# Reshaping a minibinder for holo-[acyl-carrier-protein] synthase

The target is bacterial holo-[acyl-carrier-protein] synthase: MVGVDLVEVGRIRDVASRFGDRFLKRVFTRRELEYCTGRRDPYPHLAARWAAKEAFVKALGAGFGRGIKWKDVELLPGGDRPYLVLSGRASELLGEGRAEVSISHTDSYAVAVVVIFPR

The starting binder is: DDDDDDDLLAPLAAPLDAALEAFAAIPPDGDDTEEDLKAISAFMTAHDKHLGPLLLKLKKKLKKQLKEKGDKSPAVRRMAKKVEIAYDFYKKQQ

Folding the sequences together gives this model.
Amino acid sequence: MVGVDLVEVGRIRDVASRFGDRFLKRVFTRRELEYCTGRRDPYPHLAARWAAKEAFVKALGAGFGRGIKWKDVELLPGGDRPYLVLSGRASELLGEGRAEVSISHTDSYAVAVVVIFPR
Amino acid sequence: DDDDDDDLLAPLAAPLDAALEAFAAIPPDGDDTEEDLKAISAFMTAHDKHLGPLLLKLKKKLKKQLKEKGDKSPAVRRMAKKVEIAYDFYKKQQ
Repeated sequence: MVGVDLVEVGRIRDVASRFGDRFLKRVFTRRELEYCTGRRDPYPHLAARWAAKEAFVKALGAGFGRGIKWKDVELLPGGDRPYLVLSGRASELLGEGRAEVSISHTDSYAVAVVVIFPR
Repeated sequence: DDDDDDDLLAPLAAPLDAALEAFAAIPPDGDDTEEDLKAISAFMTAHDKHLGPLLLKLKKKLKKQLKEKGDKSPAVRRMAKKVEIAYDFYKKQQ
């Protein structure tokens, strides 16, 4: 199963500017915020994480409906590539499956593709 | 064509405003609630409605940008490839 998402970096910047920690701490984990705010421009990285969360939920076919929280889907920096860490309801619904993610971003856009492999 | 960013923002303006107003109504220190999830889900539904047109417009914009710059922009090349893959998957799921 595959999920895809495209996010405008400027839209994430606008939301973060207007709502601050209400938005940031509701959507992103502490580790995600520490990584992204450590970048010279955090917004392409925040947009990529938003896109990855949305793409995962789409790939799972469940939505952010009852039980899945934004923070249950975490995109962390890896060696060569970022990777997903799943918790809570997201982990329960994935079960024994594996989720792989691929992202790309520019100053203007972030795109994510998530593929879920059954066990 | 030259106003692609304006076009991309226009279809999402009203759904985003609705989601942001729902966010603003929720206490800053509260956990996610059904209201939070409902507001975000409404935004995602509106965003999904426009995702295909957005991916297609961006695919075209990136191809034009690469033609004008040649192969000097590795980030743009990676983005263009990923957008093409994402658009192909989106179409298969429609």

Every structure and effect described here is a computer prediction, not a measurement.

## The ends and middle of the interface

With L20V, T33S, L37D and F89I, the first mutant is predicted to bind the target more tightly. On binder helix 1, V20 keeps target V15 and adds target F19. On helix 3, I89 stays against target V2 while trading target V113 for V4, so both branched side chains find greasy partners. Binder D37 gives up leucine's packing against target F64, and binder S33 only grazes the target. No single replacement can take the credit, and all four carry forward.

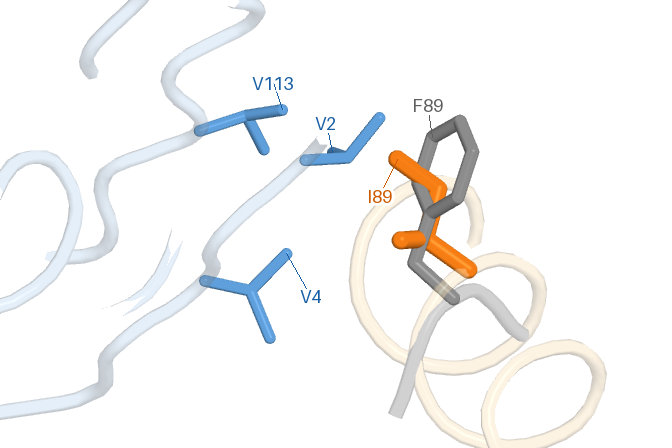
F89I beside target V2, V4 and V113, with the old side chain in gray, the new one in orange and target residues in blue. In every panel, a dashed line is a polar contact in that particular model; some don't hold up in repeat predictions, and the text doesn't count them.

Upon I26L and L51Q, the complex is expected to form less readily, so neither stays. Loop residue 26 stops leaning on target R26. On helix 2, Q51 swaps some of leucine's packing for hydrogen bonds to target D5 and the target L6 backbone, while binder D48 ends up near the like-charged target D5 and E54. The contacts do not reveal which change matters.

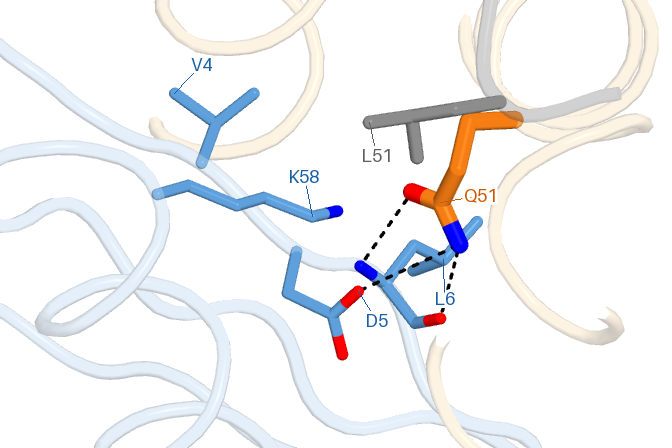
L51Q with target V4, D5, L6 and K58.

The binder bearing D5Q, L16Y, L51Y and L58F is modelled to engage the target far less tightly than the best design so far. Binder Y16 loses leucine's hold on target R11 and V15, and binder Y51 keeps target L6 but loses V4 and D5. Binder F58 retains its partners, and position 5 had little contact to lose. The tyrosines may fit poorly, and the set is dropped.

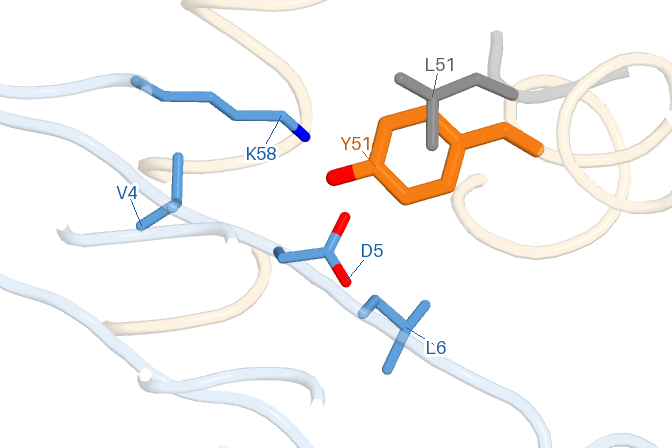
L51Y with target V4, D5, L6 and K58, the old binder laid onto the new pose.

## The loop and its flanking helices

The L8I, A24G, D32I and I40L mutant shows poorer predicted binding and is set aside. Binder I8 still meets target Y109, but binder G24 lets go of target F19, and binder I32 cannot keep aspartate's salt bridge to target R26. On helix 2, I40 rested against target F64 and W70, whereas L40 finds no steady partner, hinting that shape matters in this aromatic patch.

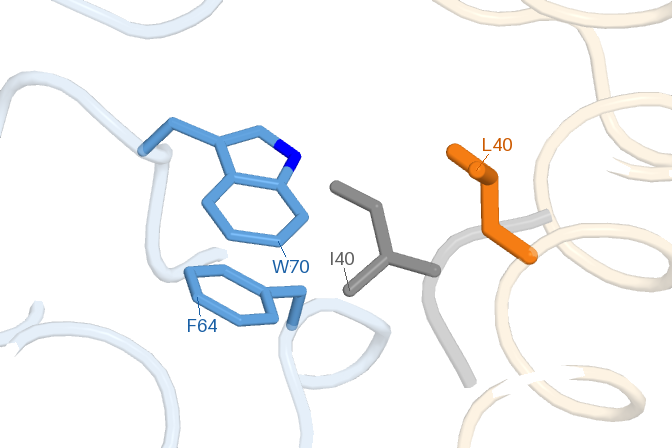
I40L with target F64 and W70.

The computed effect of A13H and D37S on binding is neutral. Binder H13 adds a hydrogen bond to target R11, and binder S37 bonds to the backbone of target G67 and I68. These bonds may only replace ones that water would otherwise supply. Neither replacement is kept.

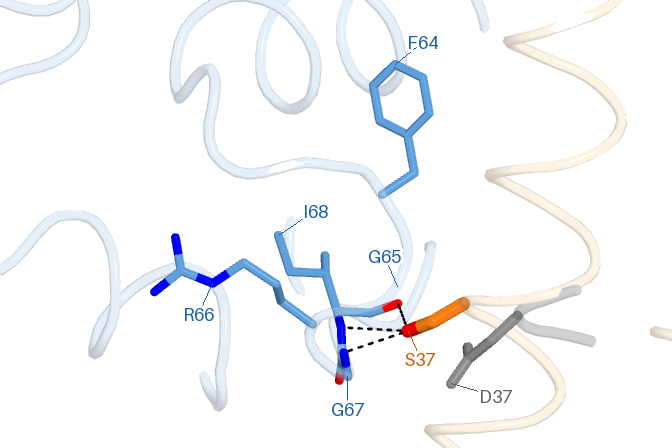
D37S beside the target stretch from F64 to I68.

## Along the target's strands and aromatic patch

Combining L16F, I26E, L54M and L55R probably makes a far worse binder. The prediction cannot place this mutant reliably, so its new contacts are unknown, and it is discarded. Binder L55 had been resting on target L6, a hydrophobic spot likely to suit arginine poorly, though any of the four could contribute.

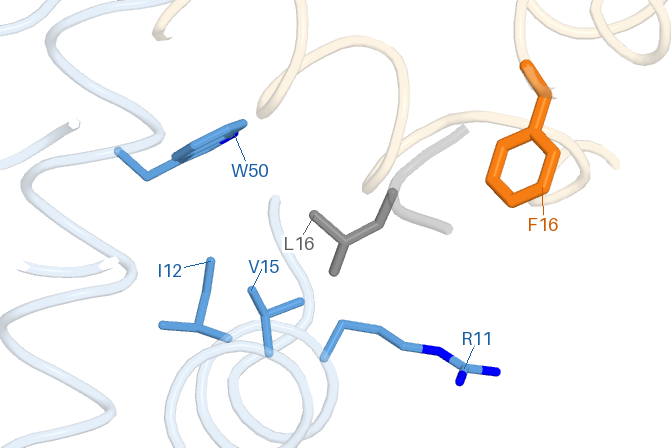
L16F with target R11, I12, V15 and W50, the mutant laid onto the earlier design's pose.

With I40M and D48P, the binder is predicted to hold the target far more loosely, and no dependable arrangement emerges. Before, binder I40 met target F64 and W70, and binder D48 paired with target K58. Proline lacks the backbone hydrogen that a helix needs, so it may distort helix 2. Both are dropped.

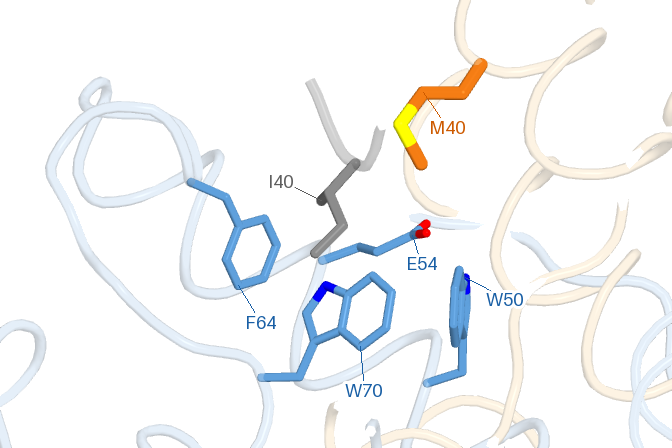
I40M with target W50, E54, F64 and W70, the mutant laid onto the earlier design's pose.

Upon L9E and L55A, the complex is expected to form far less readily, and its geometry is uncertain. Binder L9 lay against target E8 and Y109, so a glutamate there could face a like charge. Alanine at binder position 55 may be too short to cover target L6. Both leucines stay.

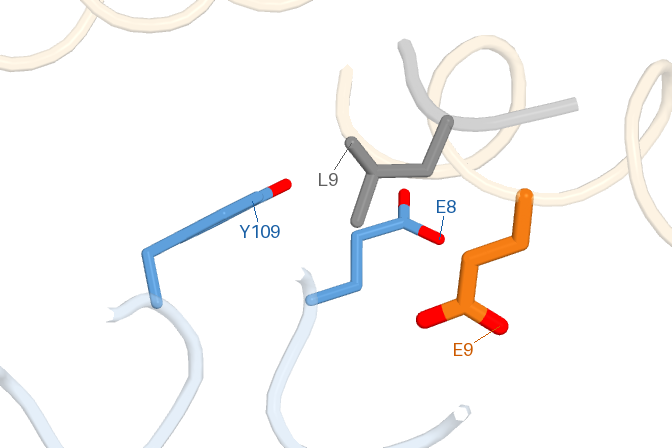
L9E with target E8 and Y109.

The binder bearing L9A and K82V is modelled to engage far less tightly than the best design so far, again without a trustworthy placement. Besides shortening binder L9, it removes a helix 3 lysine that hydrogen-bonded to target S102 and stretched across target I103, S104 and V111. Lost reach at either site could explain the result, and neither replacement is kept.

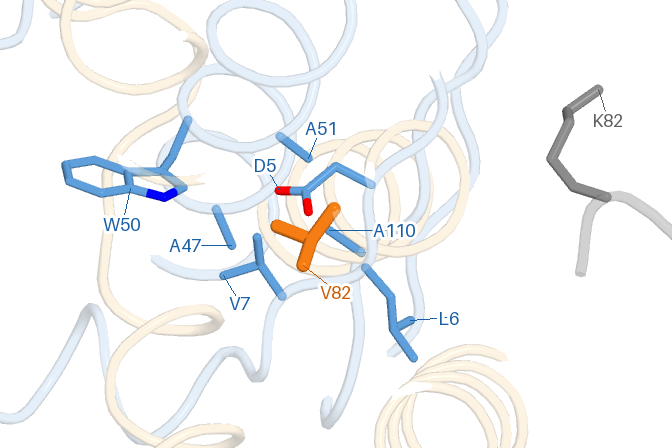
K82V in the mutant laid onto the earlier design's pose, with target residues including D5, L6, V7 and W50.

## Around target V15 and T106

The L16F, S41Q, F43M and M79L mutant shows far better predicted binding, and all four carry forward. Binder Q41 reaches target F64 and W70, where serine had no steady contact. Binder F16 keeps target R11 and V15, and residue 43 shifts from target W50 and E54 to join it at V15. Binder L79 covers a smaller patch than methionine did: target S104, T106 and V111. Binder E21 also forms a salt bridge with target R18.

A snugger hydrophobic fit is plausible, but no replacement is isolated. L16F also appeared in a much poorer mutant, a reminder that a group's result need not apply to each member.

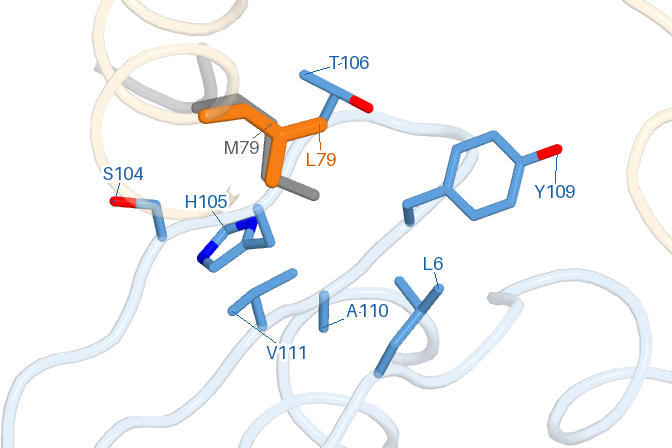
M79L with target L6, S104, H105, T106, Y109, A110 and V111.

The computed effect of E21D and L79F on binding is neutral, and neither is adopted. The shorter binder D21 loses the salt bridge to target R18, while binder F79 spreads onto target H105, Y109 and A110. The changes may cancel, or both may matter little.

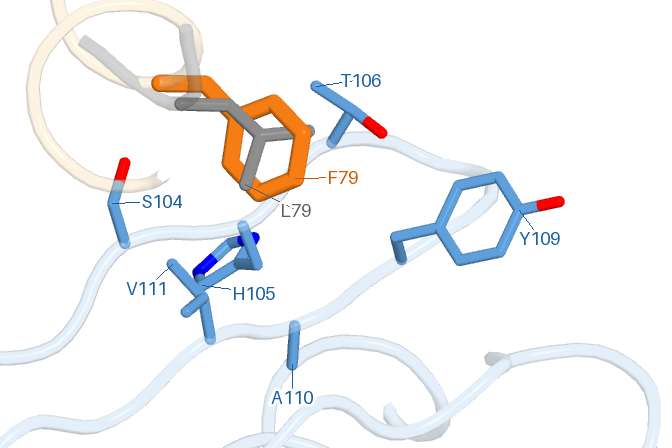
L79F with target S104, H105, T106, Y109, A110 and V111.

## The polar center and neighboring strands

Pairing V20I with D48S is probably a neutral change, and it is not kept. Binder I20 adds target R18 to its contact with F19. Binder S48 loses the salt bridge to target K58 but also escapes the negative charges of target D5 and E54, so aspartate's attraction and repulsion may roughly balance.

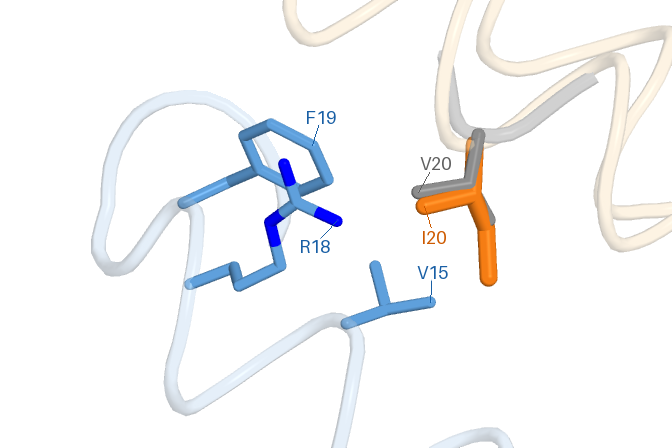
V20I with target V15, R18 and F19.

With M44A and L51Q, the binder is predicted to grip the target more tightly, and both carry forward. Binder A44 touches target W50 and W70, where methionine met only W50, perhaps letting helix 2 settle closer. Binder Q51 trades packing on target V4 for hydrogen bonds to target D5 and the L6 backbone. It made those same bonds in the poorer mutant with I26L, so either its value depends on its surroundings or M44A supplies the gain.

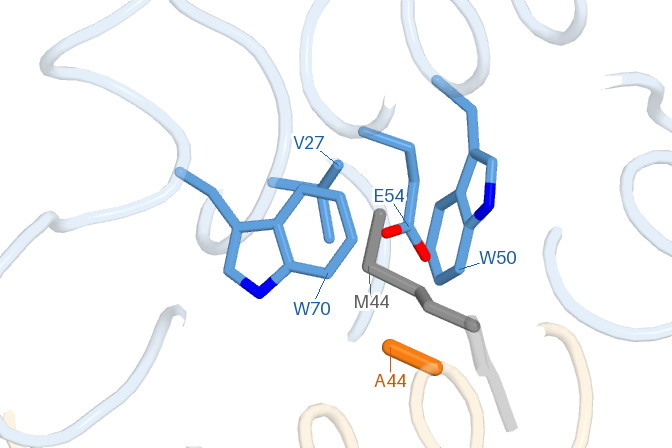
M44A with target V27, W50, E54 and W70.

Upon L58F, L79Y, K82V and Y90A, the complex is expected to form far less readily, and the set is discarded. Binder positions 58 and 90 keep their contacts, and Y79 adds a hydrogen bond to the target Y109 backbone. Binder V82, however, retains only target V111, losing the bond to target S102 and the packing around it. Both mutants containing K82V fare badly, which makes it the leading suspect.

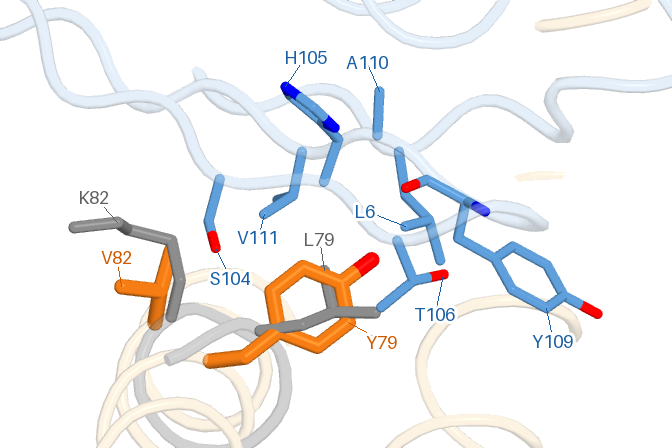
L79Y and K82V with target residues including S104, T106, Y109 and V111.

The binder bearing V20F, E21Q, D48N and Q51M is modelled to engage less tightly than the best design so far. Binder F20 adds target V15 and R18, and binder N48 hydrogen-bonds to target E54 and K58. Against that, the salt bridges to target R18 and K58 disappear, and binder M51 offers target V4 and D5 only packing. Each bridge has been lost before in a neutral mutant, so the cost may lie in the combined polar losses. None of the four stays.

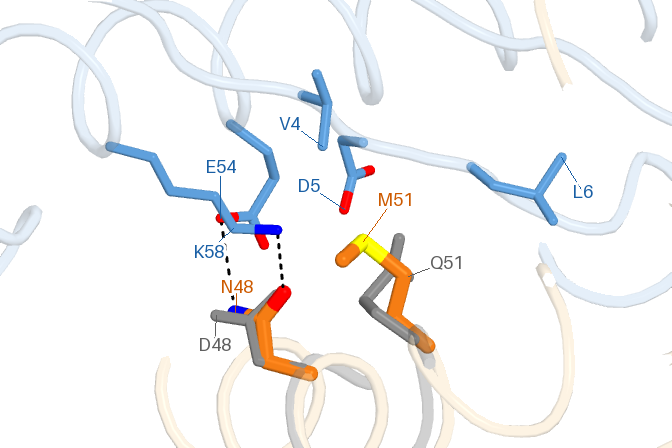
Q51M and D48N with target V4, D5, L6, E54 and K58.

## The target's first strand

The I26L and H47M mutant shows essentially unchanged predicted binding and is not adopted. Binder M47 exchanges histidine's hydrogen bonds to target D5 and L6 for contact with target W50, possibly an even trade. In the binder loop, the backbone hydrogen bond to target R22 passes from residue 26 to P27.

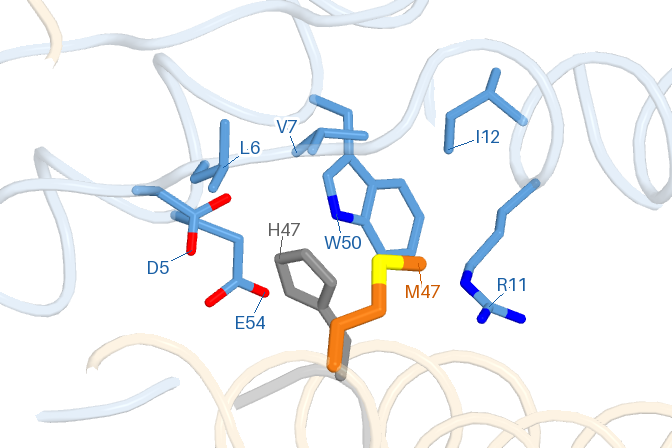
H47M with target residues including D5, L6, V7 and W50.

The computed effect of D48N, Q51A, A86G and I89W on binding is strongly negative. Binder N48 hydrogen-bonds to target D5, E54 and K58, and binder W89 bonds to the target V2 backbone as binder Q93 lets go of it. Meanwhile binder A51 loses target D5 and L6, and binder G86 scarcely reaches target V4. Those gaps, and glycine's tendency to loosen helices, may outweigh the new bonds. All four are dropped.

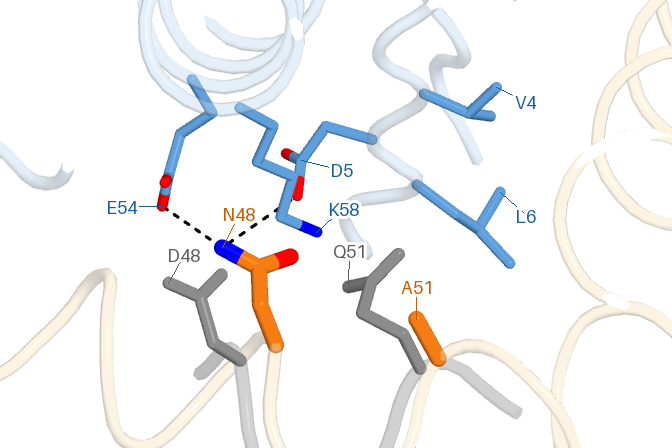
D48N and Q51A with target V4, D5, L6, E54 and K58.

Combining E21A, K61E, Y90N and Q93M probably makes a worse binder, so the set is left behind. Binder A21 cannot pair with target R18, and binder M93 lacks the amide that presumably supplied glutamine's bond to the target V2 backbone. Binder positions 61 and 90 only brush the target before and after, making the lost polar contacts the likelier cause.

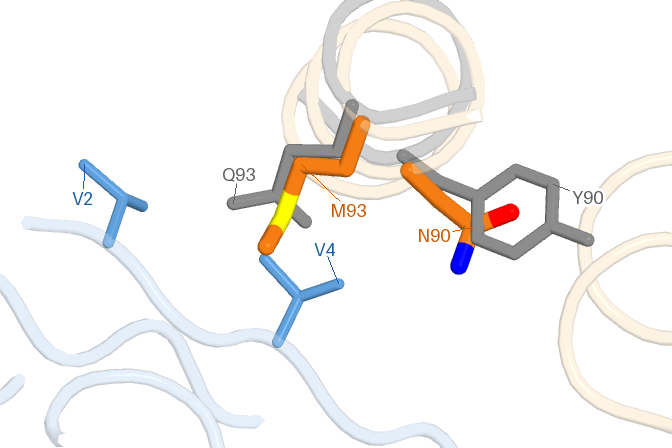
Q93M and Y90N with target V2 and V4.

## The interface as a whole

The best design overall carries L16F, L20V, T33S, L37D, S41Q, F43M, M44A, L51Q, M79L and F89I, and is predicted to bind far better than the start.

Its sequence is: DDDDDDDLLAPLAAPFDAAVEAFAAIPPDGDDSEEDDKAIQAMATAHDKHQGPLLLKLKKKLKKQLKEKGDKSPAVRRLAKKVEIAYDIYKKQQ

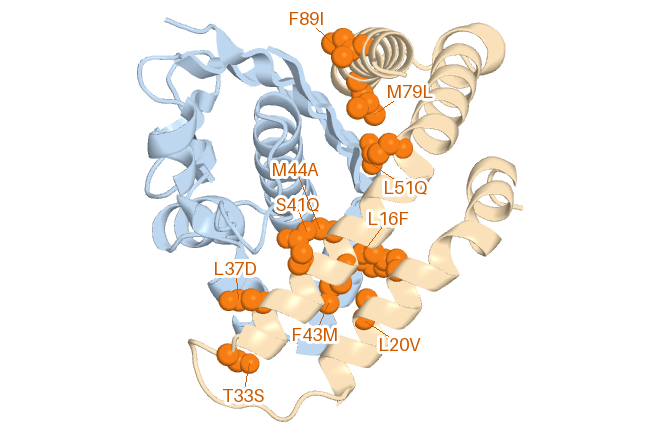
The final complex, with the target in pale blue, the binder in pale orange and side chains that differ from the start as orange spheres.

Because replacements always came in groups, preferences at single positions remain inferences. Against the target's helices, the predictions favor hydrophobic side chains that fit closely: binder F16, V20 and M43 around target V15 and F19, and binder I40 with a small A44 against target W50 and W70. Nearby, binder Q41 is long enough to reach target F64, and the acidic binder E21, D36 and D37 pair with target R18, R22 and R26.

Along the target's strands, they favor binder leucines 55 and 58 over target L6, binder A86 and I89 over target V4, and binder L79 on target V111. Polar groups belong where they have partners: binder Q51 at target D5, binder Q93 at the target V2 backbone, and especially the long binder K82 at target S102. Binder positions 47, 48 and 79 appear to allow some variety.

The predictions argue against proline or glycine within the contacting helices, shortened or charged substitutes for binder L9 and L55, valine in place of binder K82, and stripping several polar contacts at once.